A lysine on a helix is the landmark of this site, reaching toward the acidic side chains of a binder loop, with hydrophobic residues and a strand edge nearby. It belongs to a DUF1922 domain-containing protein from Nanoarchaeota, and the binder is a nanobody.

Target sequence: MTYAIIKCPHCKKLFIKEIRSKKTLERSITCKICGKNFKIISKKYGNTIIKTFEDIRVAQVYLRKLTEEYYRK

Starting nanobody: QVQLQESGGGLVQAGGSLRLSCAASGRTYSIYEMGWFRQAPGTEREFVAAINRSDGDTYYADSVKGRFTISIDKAKNTVYLQMNSLKPEDTAVYYCAAAYIDFSRGDYDYWGQGTQVTVSS

Predicted starting complex, target first:
């Protein structure tokens, strides 16, 4: 089980997505924040995966730190 | 499709240094992580080092920590392995590898052809 922190190419915000297999990388997903669709990997947007983790709790801590550093005030 | 080309291998005396390069071409936008593996005759391929292209985090096998440094030039899609304090047991064919996602160390999607490193005593 792999949890990816993904940067939405539309709104530029970060969210966690569970990736169950490499097949998921070829499908469109919906941004949890702005609701727009995009492919995780595409020529237009590149690879939107910032970092992966096996433990959801570690992913959540990492996401919080990135969000606080980038958007804090 | 991603193509990987290693360079920089050769013969060096123990205690010496080498710098390996790996240039990626093709669908480089798809790469999440790049790394180095090595294989000596009669052994299984083993992980050496990896770097995440997004945040630059690095990972090393215990046997090379403190001696080897991985780095990346994102603009050139090239990863480097600086190998210092080389030992005869570092002798191997070194392979560059790249992945779309990191499910496990060693499950990489693209591989180079390898470059020989030989460390003489």

Residues are numbered sequentially along each chain, not by an antibody scheme. The complexes described here are computed, and every effect on binding is judged from those models rather than measured. Each step makes one or more substitutions in the best design so far.

Q: The binder's Asp102, in CDR3, only grazes the target's Thr2 and Thr52. Is Asp102→Asn likely to make the binder stickier?

A: Yes, it is predicted to be much stickier, and the substitution is kept. Asn102 grazes the same threonines, so contacts do not explain the gain. The amide preserves the shape while removing a negative charge, which may be unwelcome here.

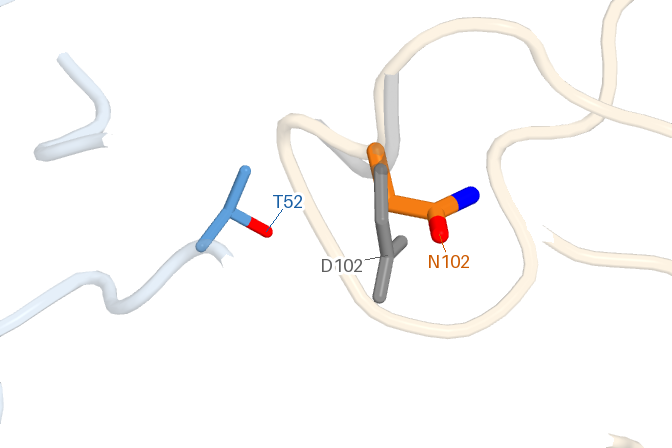
Asp102→Asn beside the target's Thr52, with the old side chain in gray, the new one in orange and the target in blue. These views use one predicted model apiece and draw its polar contacts as dashes; only those that persist from model to model count as bonds in the text.

Q: Phe103 in CDR3 lies against the target's Thr2, Ile19, Arg20, Ser21 and Lys22. What does Phe103→Gln do to affinity?

A: It reduces predicted affinity, so Phe103 stays. Glutamine hydrogen-bonds to the target's Thr52 backbone and the binder's Ile101 reaches Thr2, but these apparently cannot replace the ring's broad contact.

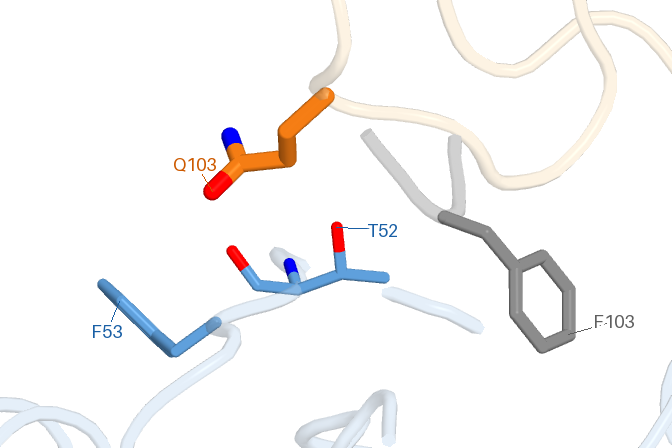
Phe103→Gln near the target's Thr52 and Phe53, with the old binder overlaid on the new pose.

Q: Ile101 in CDR3 nestles among the target's Ile19, Lys22, Leu25, Ile49 and Thr52. Does Ile101→Val leave binding better or worse?

A: Neither; modelled binding looks about equal, and Ile101 remains. The shorter valine gives up Ile19 and Thr52 but holds Lys22, Leu25 and Ile49, which may be the part of this patch that matters most.

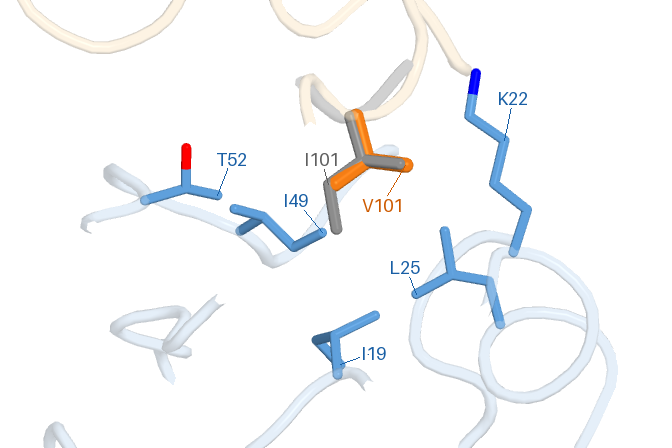
Ile101→Val among the target's Ile19, Lys22, Leu25, Ile49 and Thr52.

Q: Tyr29 in CDR1 covers the target's Ile41, Ser42, Lys43 and Gly46, and forms a backbone-to-backbone hydrogen bond with Asn47. Does Tyr29→Gln at least match the best design so far?

A: No, it is predicted to fall far short and is dropped. The backbone bond survives, but the side-chain packing vanishes. The binder's Tyr100 also leaves the target's Lys22 and Leu25, although Asp107 gains a backbone hydrogen bond to Lys22. The flat ring probably helps seat the binder against this loop.

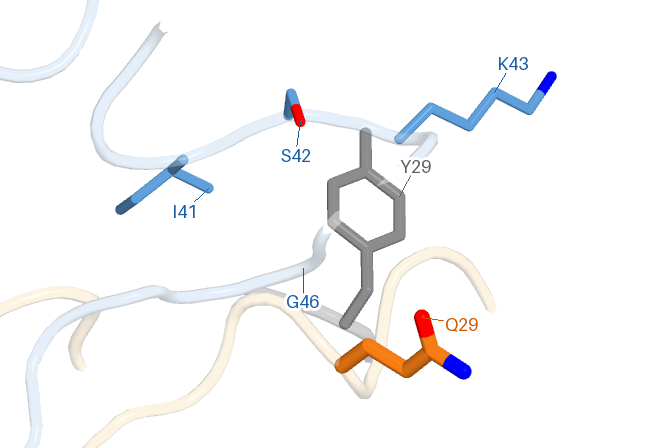
Tyr29→Gln beside the target's Ile41, Ser42, Lys43 and Gly46.

Q: Tyr32 in CDR1 rests on the target's Ile49 and Lys51 and hydrogen-bonds to Thr52, including its backbone, while Phe103 spans Thr2 and Ile19 through Lys22. Does Tyr32→Phe + Phe103→Ile gain or lose affinity?

A: It loses predicted affinity and is set aside. Phe32 keeps the packing but, lacking a hydroxyl, loses the bonds to Thr52. Ile103 reaches only Lys22. Either loss could be responsible.

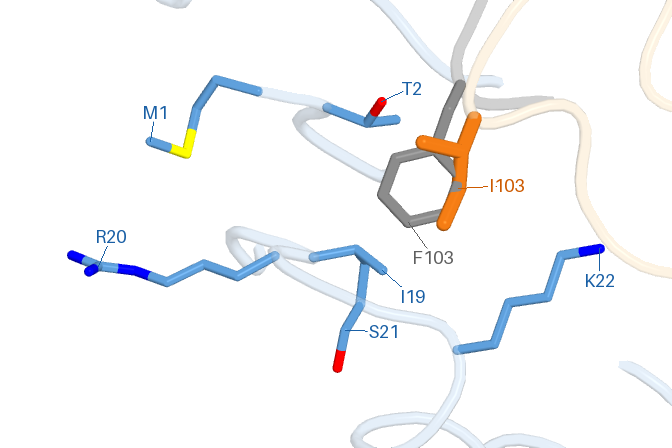
Phe103→Ile near the target's Met1, Thr2 and Ile19 through Lys22.

Q: Ser54 in CDR2 sits against the target's Ile50 and hydrogen-bonds to its backbone. Would you call Ser54→Leu a gain or a loss?

A: Seemingly a loss in the models, so serine stays. Leucine cannot make that bond and only brushes the target's Asn47, Ile49 and Ile50. The binder's Ile101 and Asp109 gain contacts with Lys22, but the strand edge appears to prefer a small hydrogen-bonding partner.

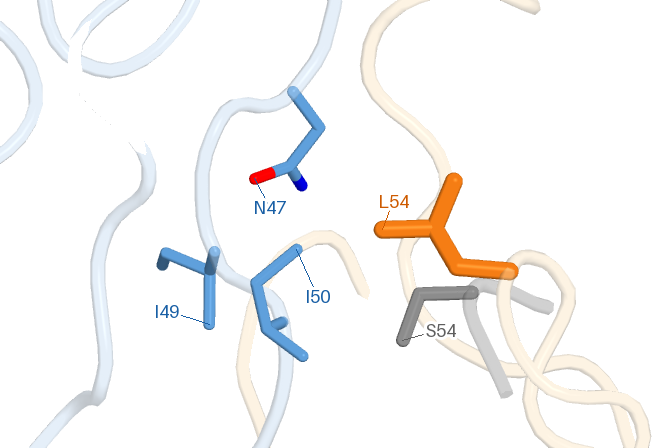
Ser54→Leu near the target's Asn47, Ile49 and Ile50.

Q: The binder's Asn52, in CDR2, now has only slight contact with the target's Ile50 and Lys51. Is Asn52→Arg likely to make the binder stickier?

A: Yes, likely stickier, and it is carried forward. Arg52 lies against Lys51 despite their like charges. The binder's Asp55 and Asp57 lose their salt bridges to that lysine, and Tyr32 loses a hydrogen bond to the target's Thr52, keeping the one to its backbone. The added packing may help, but the contacts do not readily explain the gain.

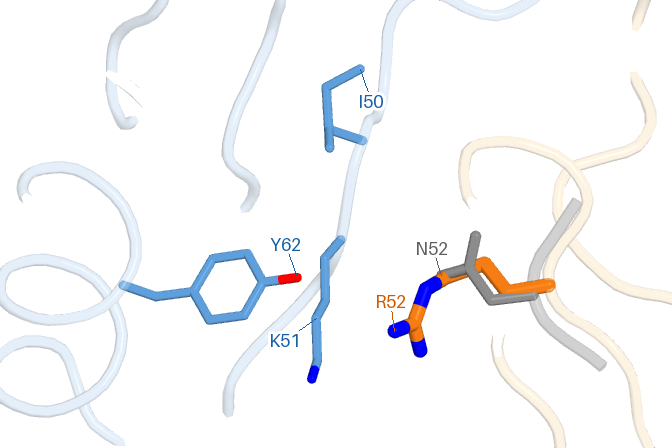
Asn52→Arg near the target's Ile50, Lys51 and Tyr62.

Q: Arg27 in CDR1 skims the target's Ile41, and Asp107 in CDR3 forms a salt bridge with Lys22. What does Arg27→Gln + Asp107→Leu do to affinity?

A: It reduces computed affinity, and neither substitution is kept. Neither new residue holds a lasting contact with the target. The lost salt bridge is a plausible cause, though the pair cannot be separated.

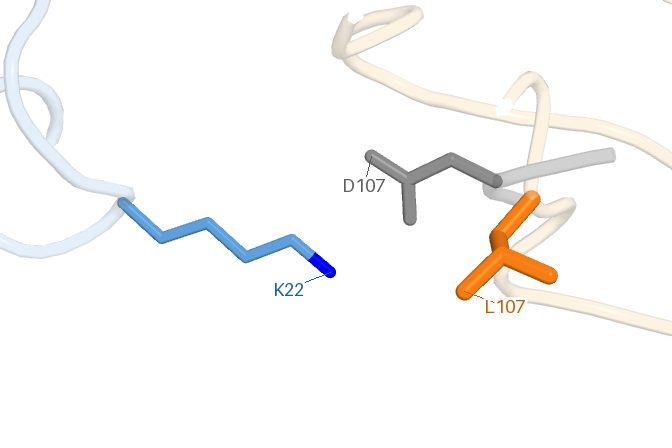
Asp107→Leu near the target's Lys22.

Q: Ser54 bonds to the target's Ile50 backbone, and Ile101 fills the patch around Ile19, Leu25 and Ile49. Does Ser54→Glu + Ile101→Val leave binding better or worse?

A: Much worse, by prediction, and the pair is discarded. Glu54 touches Ile50 without the hydrogen bond, and Val101 again lets go of the target's Ile19 and Thr52. New hydrogen bonds from the binder's Arg52, Tyr59, Val101 and Asn102 do not compensate. Valine alone was neutral in an earlier design, so suspicion falls on the glutamate, though it is not tested alone.

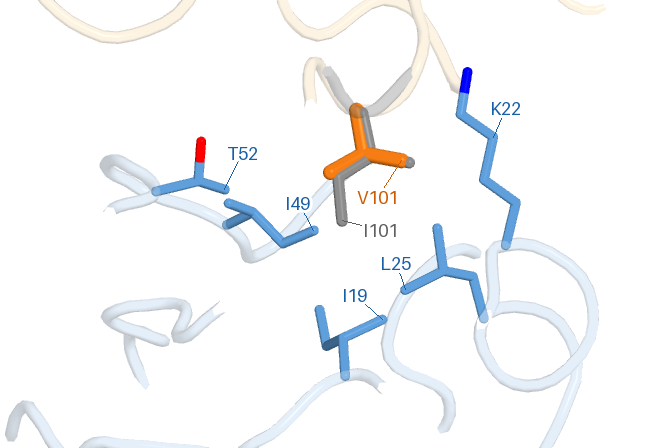
Ile101→Val, from the paired substitution, among the target's Ile19, Lys22, Leu25, Ile49 and Thr52.

Q: Asn102 sits just within reach of the target's Thr2 and Thr52. Does Asn102→Ile at least match the best design so far?

A: Yes, it is predicted to match without surpassing it, so Asn102 remains. Ile102 makes a backbone hydrogen bond to Thr52, while the binder's Asp107 loses its salt bridge to Lys22. With an amide and a hydrocarbon faring alike, the earlier gain here probably came from removing the charge.

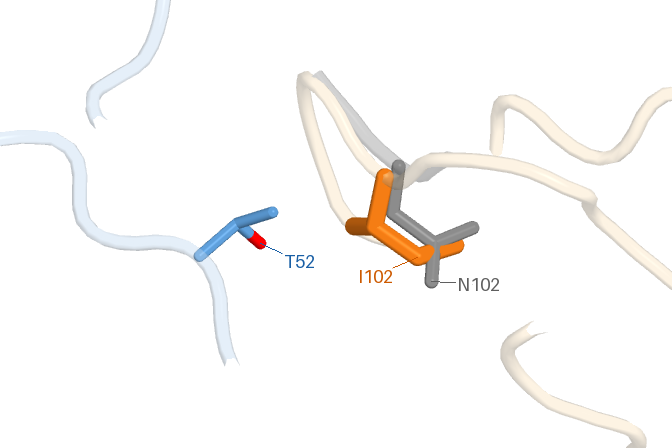
Asn102→Ile beside the target's Thr52.

Q: Tyr32 lays its ring on the target's Ile49 and Lys51 and bonds to the Thr52 backbone. Does Tyr32→Ile gain or lose affinity?

A: It is predicted to lose a great deal and is rejected. The model no longer settles on a reliable binding position, so new contacts cannot be read. Isoleucine has neither the ring's reach nor its hydroxyl, suggesting that hydrophobicity alone is insufficient.

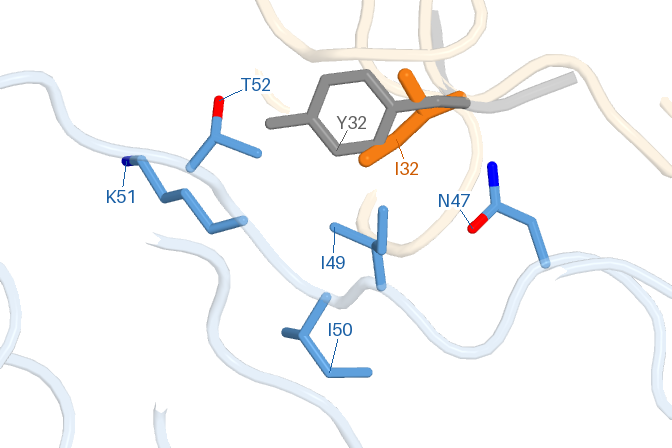
Tyr32→Ile with the target's Asn47 and Ile49 through Thr52.

Q: Tyr29 covers the target's Ile41 to Lys43 and Gly46, while Phe103 meets Thr2, Ile19, Ser21 and Lys22. Is Tyr29→Asp + Phe103→Ile a gain or a loss?

A: Seemingly a large loss in the prediction, and it goes no further. The binder's placement again becomes uncertain. Both aromatic rings are gone, and replacing either one with glutamine was already costly, so both changes may contribute.

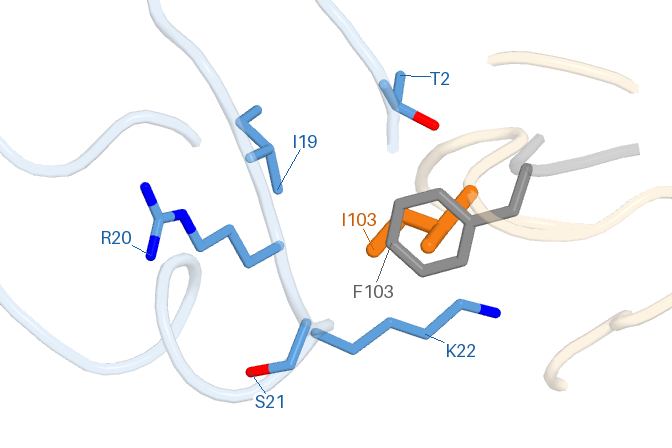
Phe103→Ile with the target's Thr2 and Ile19 through Lys22.

Q: Ser30 in CDR1 hydrogen-bonds through its backbone to the target's Asn47. Is Ser30→Asn likely to make the binder stickier?

A: No, likely less sticky, so Ser30 stays. The backbone bond persists, and the contacts offer no explanation. The larger side chain may simply fit less comfortably.

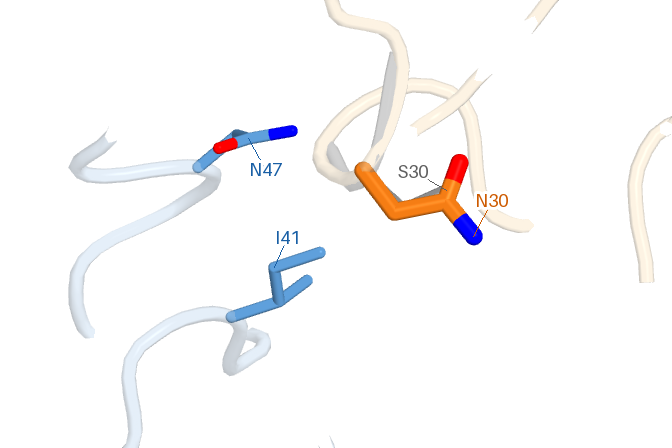
Ser30→Asn near the target's Ile41 and Asn47.

Q: Tyr59 in CDR2 hardly reaches the target's Lys51. Tyr100 in CDR3 leans on Lys22, Leu25 and Ile41, with a backbone hydrogen bond to Asn47. What does Tyr59→Thr + Tyr100→Leu do to affinity?

A: It raises predicted affinity, and both substitutions are kept. Thr59 has no persistent target contact, while Leu100 releases Lys22 and retains the rest. The binder's Ser30 now meets the target's Ile41, Ile101 meets Thr2, and Phe103 meets Arg20. The loops may settle more closely, but neither substitution can be credited alone.

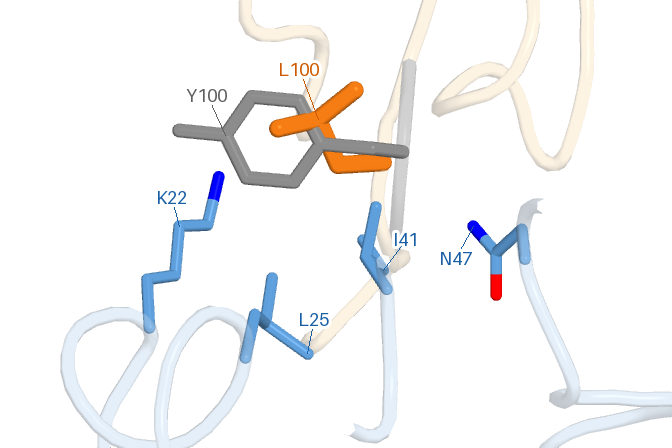
Tyr100→Leu among the target's Lys22, Leu25, Ile41 and Asn47.

Q: The binder's Arg52 lies along the target's Lys51, close to its positive charge. Does Arg52→Lys leave binding better or worse?

A: Worse in the models, so arginine stays. Lys52 makes only glancing contact with the target's Ile50 and Lys51, and the binder's Ser54 loses its packing against Ile50. Since the charge is unchanged, arginine's advantage probably lies in its length and flat guanidinium group.

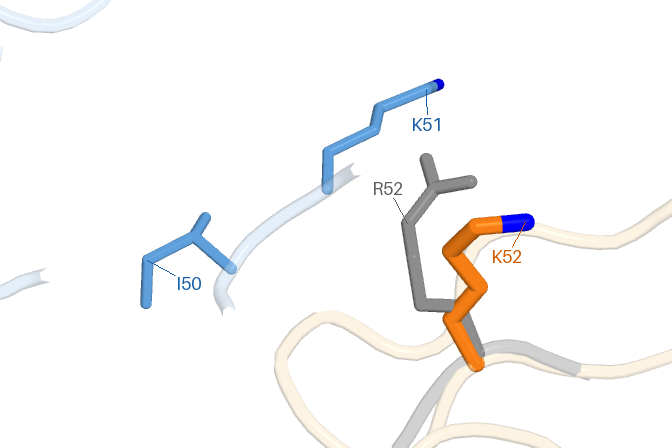
Arg52→Lys beside the target's Ile50 and Lys51.

Q: Tyr32 still rests on the target's Ile49 and Lys51 and bonds to the Thr52 backbone. Does Tyr32→Gln at least match the best design so far?

A: No, predicted binding falls far short, and tyrosine stays. Glutamine bonds to the target's Ile50 backbone instead and loses the packing. The binder's Ile101 and Phe103 also slip from Thr2 and Arg20, respectively. Polarity alone seems no more adequate here than hydrophobicity alone.

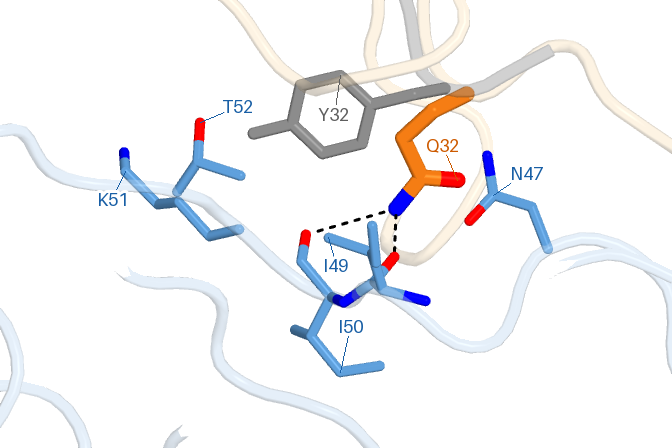
Tyr32→Gln near the target's Asn47 and Ile49 through Thr52.

Q: Leu100 contacts the target's Leu25 and Ile41 and bonds through its backbone to Asn47. Does Leu100→Arg gain or lose affinity?

A: Neither; predicted affinity is roughly conserved, and Leu100 remains. Arginine keeps those contacts, presumably packing with its aliphatic stem, while bringing its charge near the target's Lys22. The binder's Ile101 and Phe103 lose Thr2 and Arg20 here too, so those contacts seem dispensable.

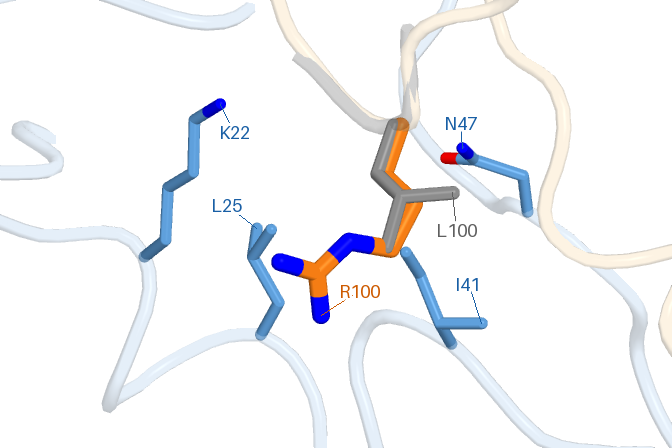
Leu100→Arg among the target's Lys22, Leu25, Ile41 and Asn47.

Q: Phe103 spreads across the target's Thr2 and Ile19 through Lys22. Would you call Phe103→Tyr a gain or a loss?

A: Seemingly a loss, as modelled, and phenylalanine stays. Tyr103 retains only Lys22. The added hydroxyl may prevent the ring from seating, so being aromatic is apparently not enough.

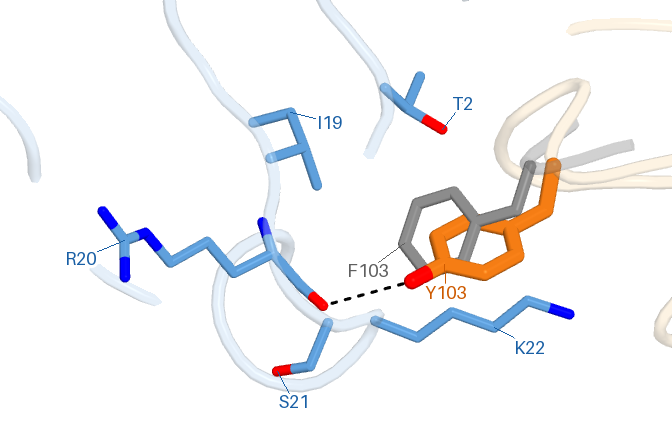
Phe103→Tyr near the target's Thr2 and Ile19 through Lys22.

The best design overall carries Asn52→Arg + Tyr59→Thr + Tyr100→Leu + Asp102→Asn. It is predicted to bind far better than the starting nanobody, with a confidently modelled interface.

Final nanobody: QVQLQESGGGLVQAGGSLRLSCAASGRTYSIYEMGWFRQAPGTEREFVAAIRRSDGDTTYADSVKGRFTISIDKAKNTVYLQMNSLKPEDTAVYYCAAALINFSRGDYDYWGQGTQVTVSS

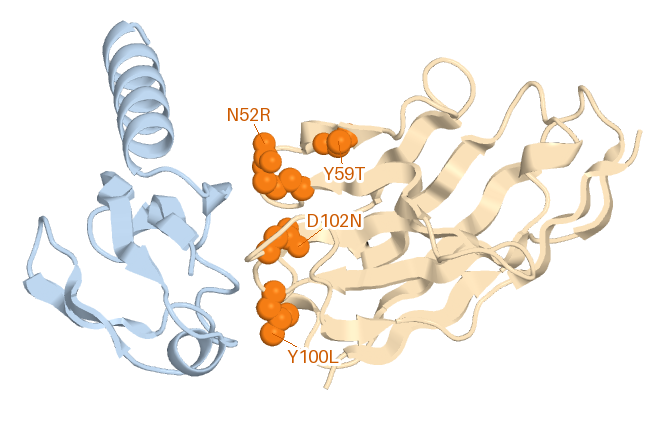
The whole final complex, with the target in pale blue, the binder in pale orange and the side chains that differ from the start as orange spheres.

The predictions favor a binder that holds this target with well-fitted aromatic rings. Tyr29 covers the target's Ile41 to Gly46 stretch, Tyr32 combines packing on Ile49 and Lys51 with a hydrogen bond to the Thr52 backbone, and Phe103 spans Thr2 and Ile19 through Lys22. Every variant that replaces any of these rings fares worse.

Between them, the target's Leu25, Ile41 and Ile49 suit aliphatic surfaces at binder positions 100 and 101, with some freedom: leucine or arginine at 100, and isoleucine or valine at 101. The models also favor small serines at 30 and 54, arginine over lysine or asparagine at 52, and an uncharged residue at 102. The binder's Asp107 and Asp109 pair with the target's Lys22, and Arg27 with Glu26, though no step isolates their value.

The changes to avoid are bulkier residues at binder positions 30 and 54, aspartate at 102, and any loss of the rings at 29, 32 and 103, or even an added hydroxyl at 103.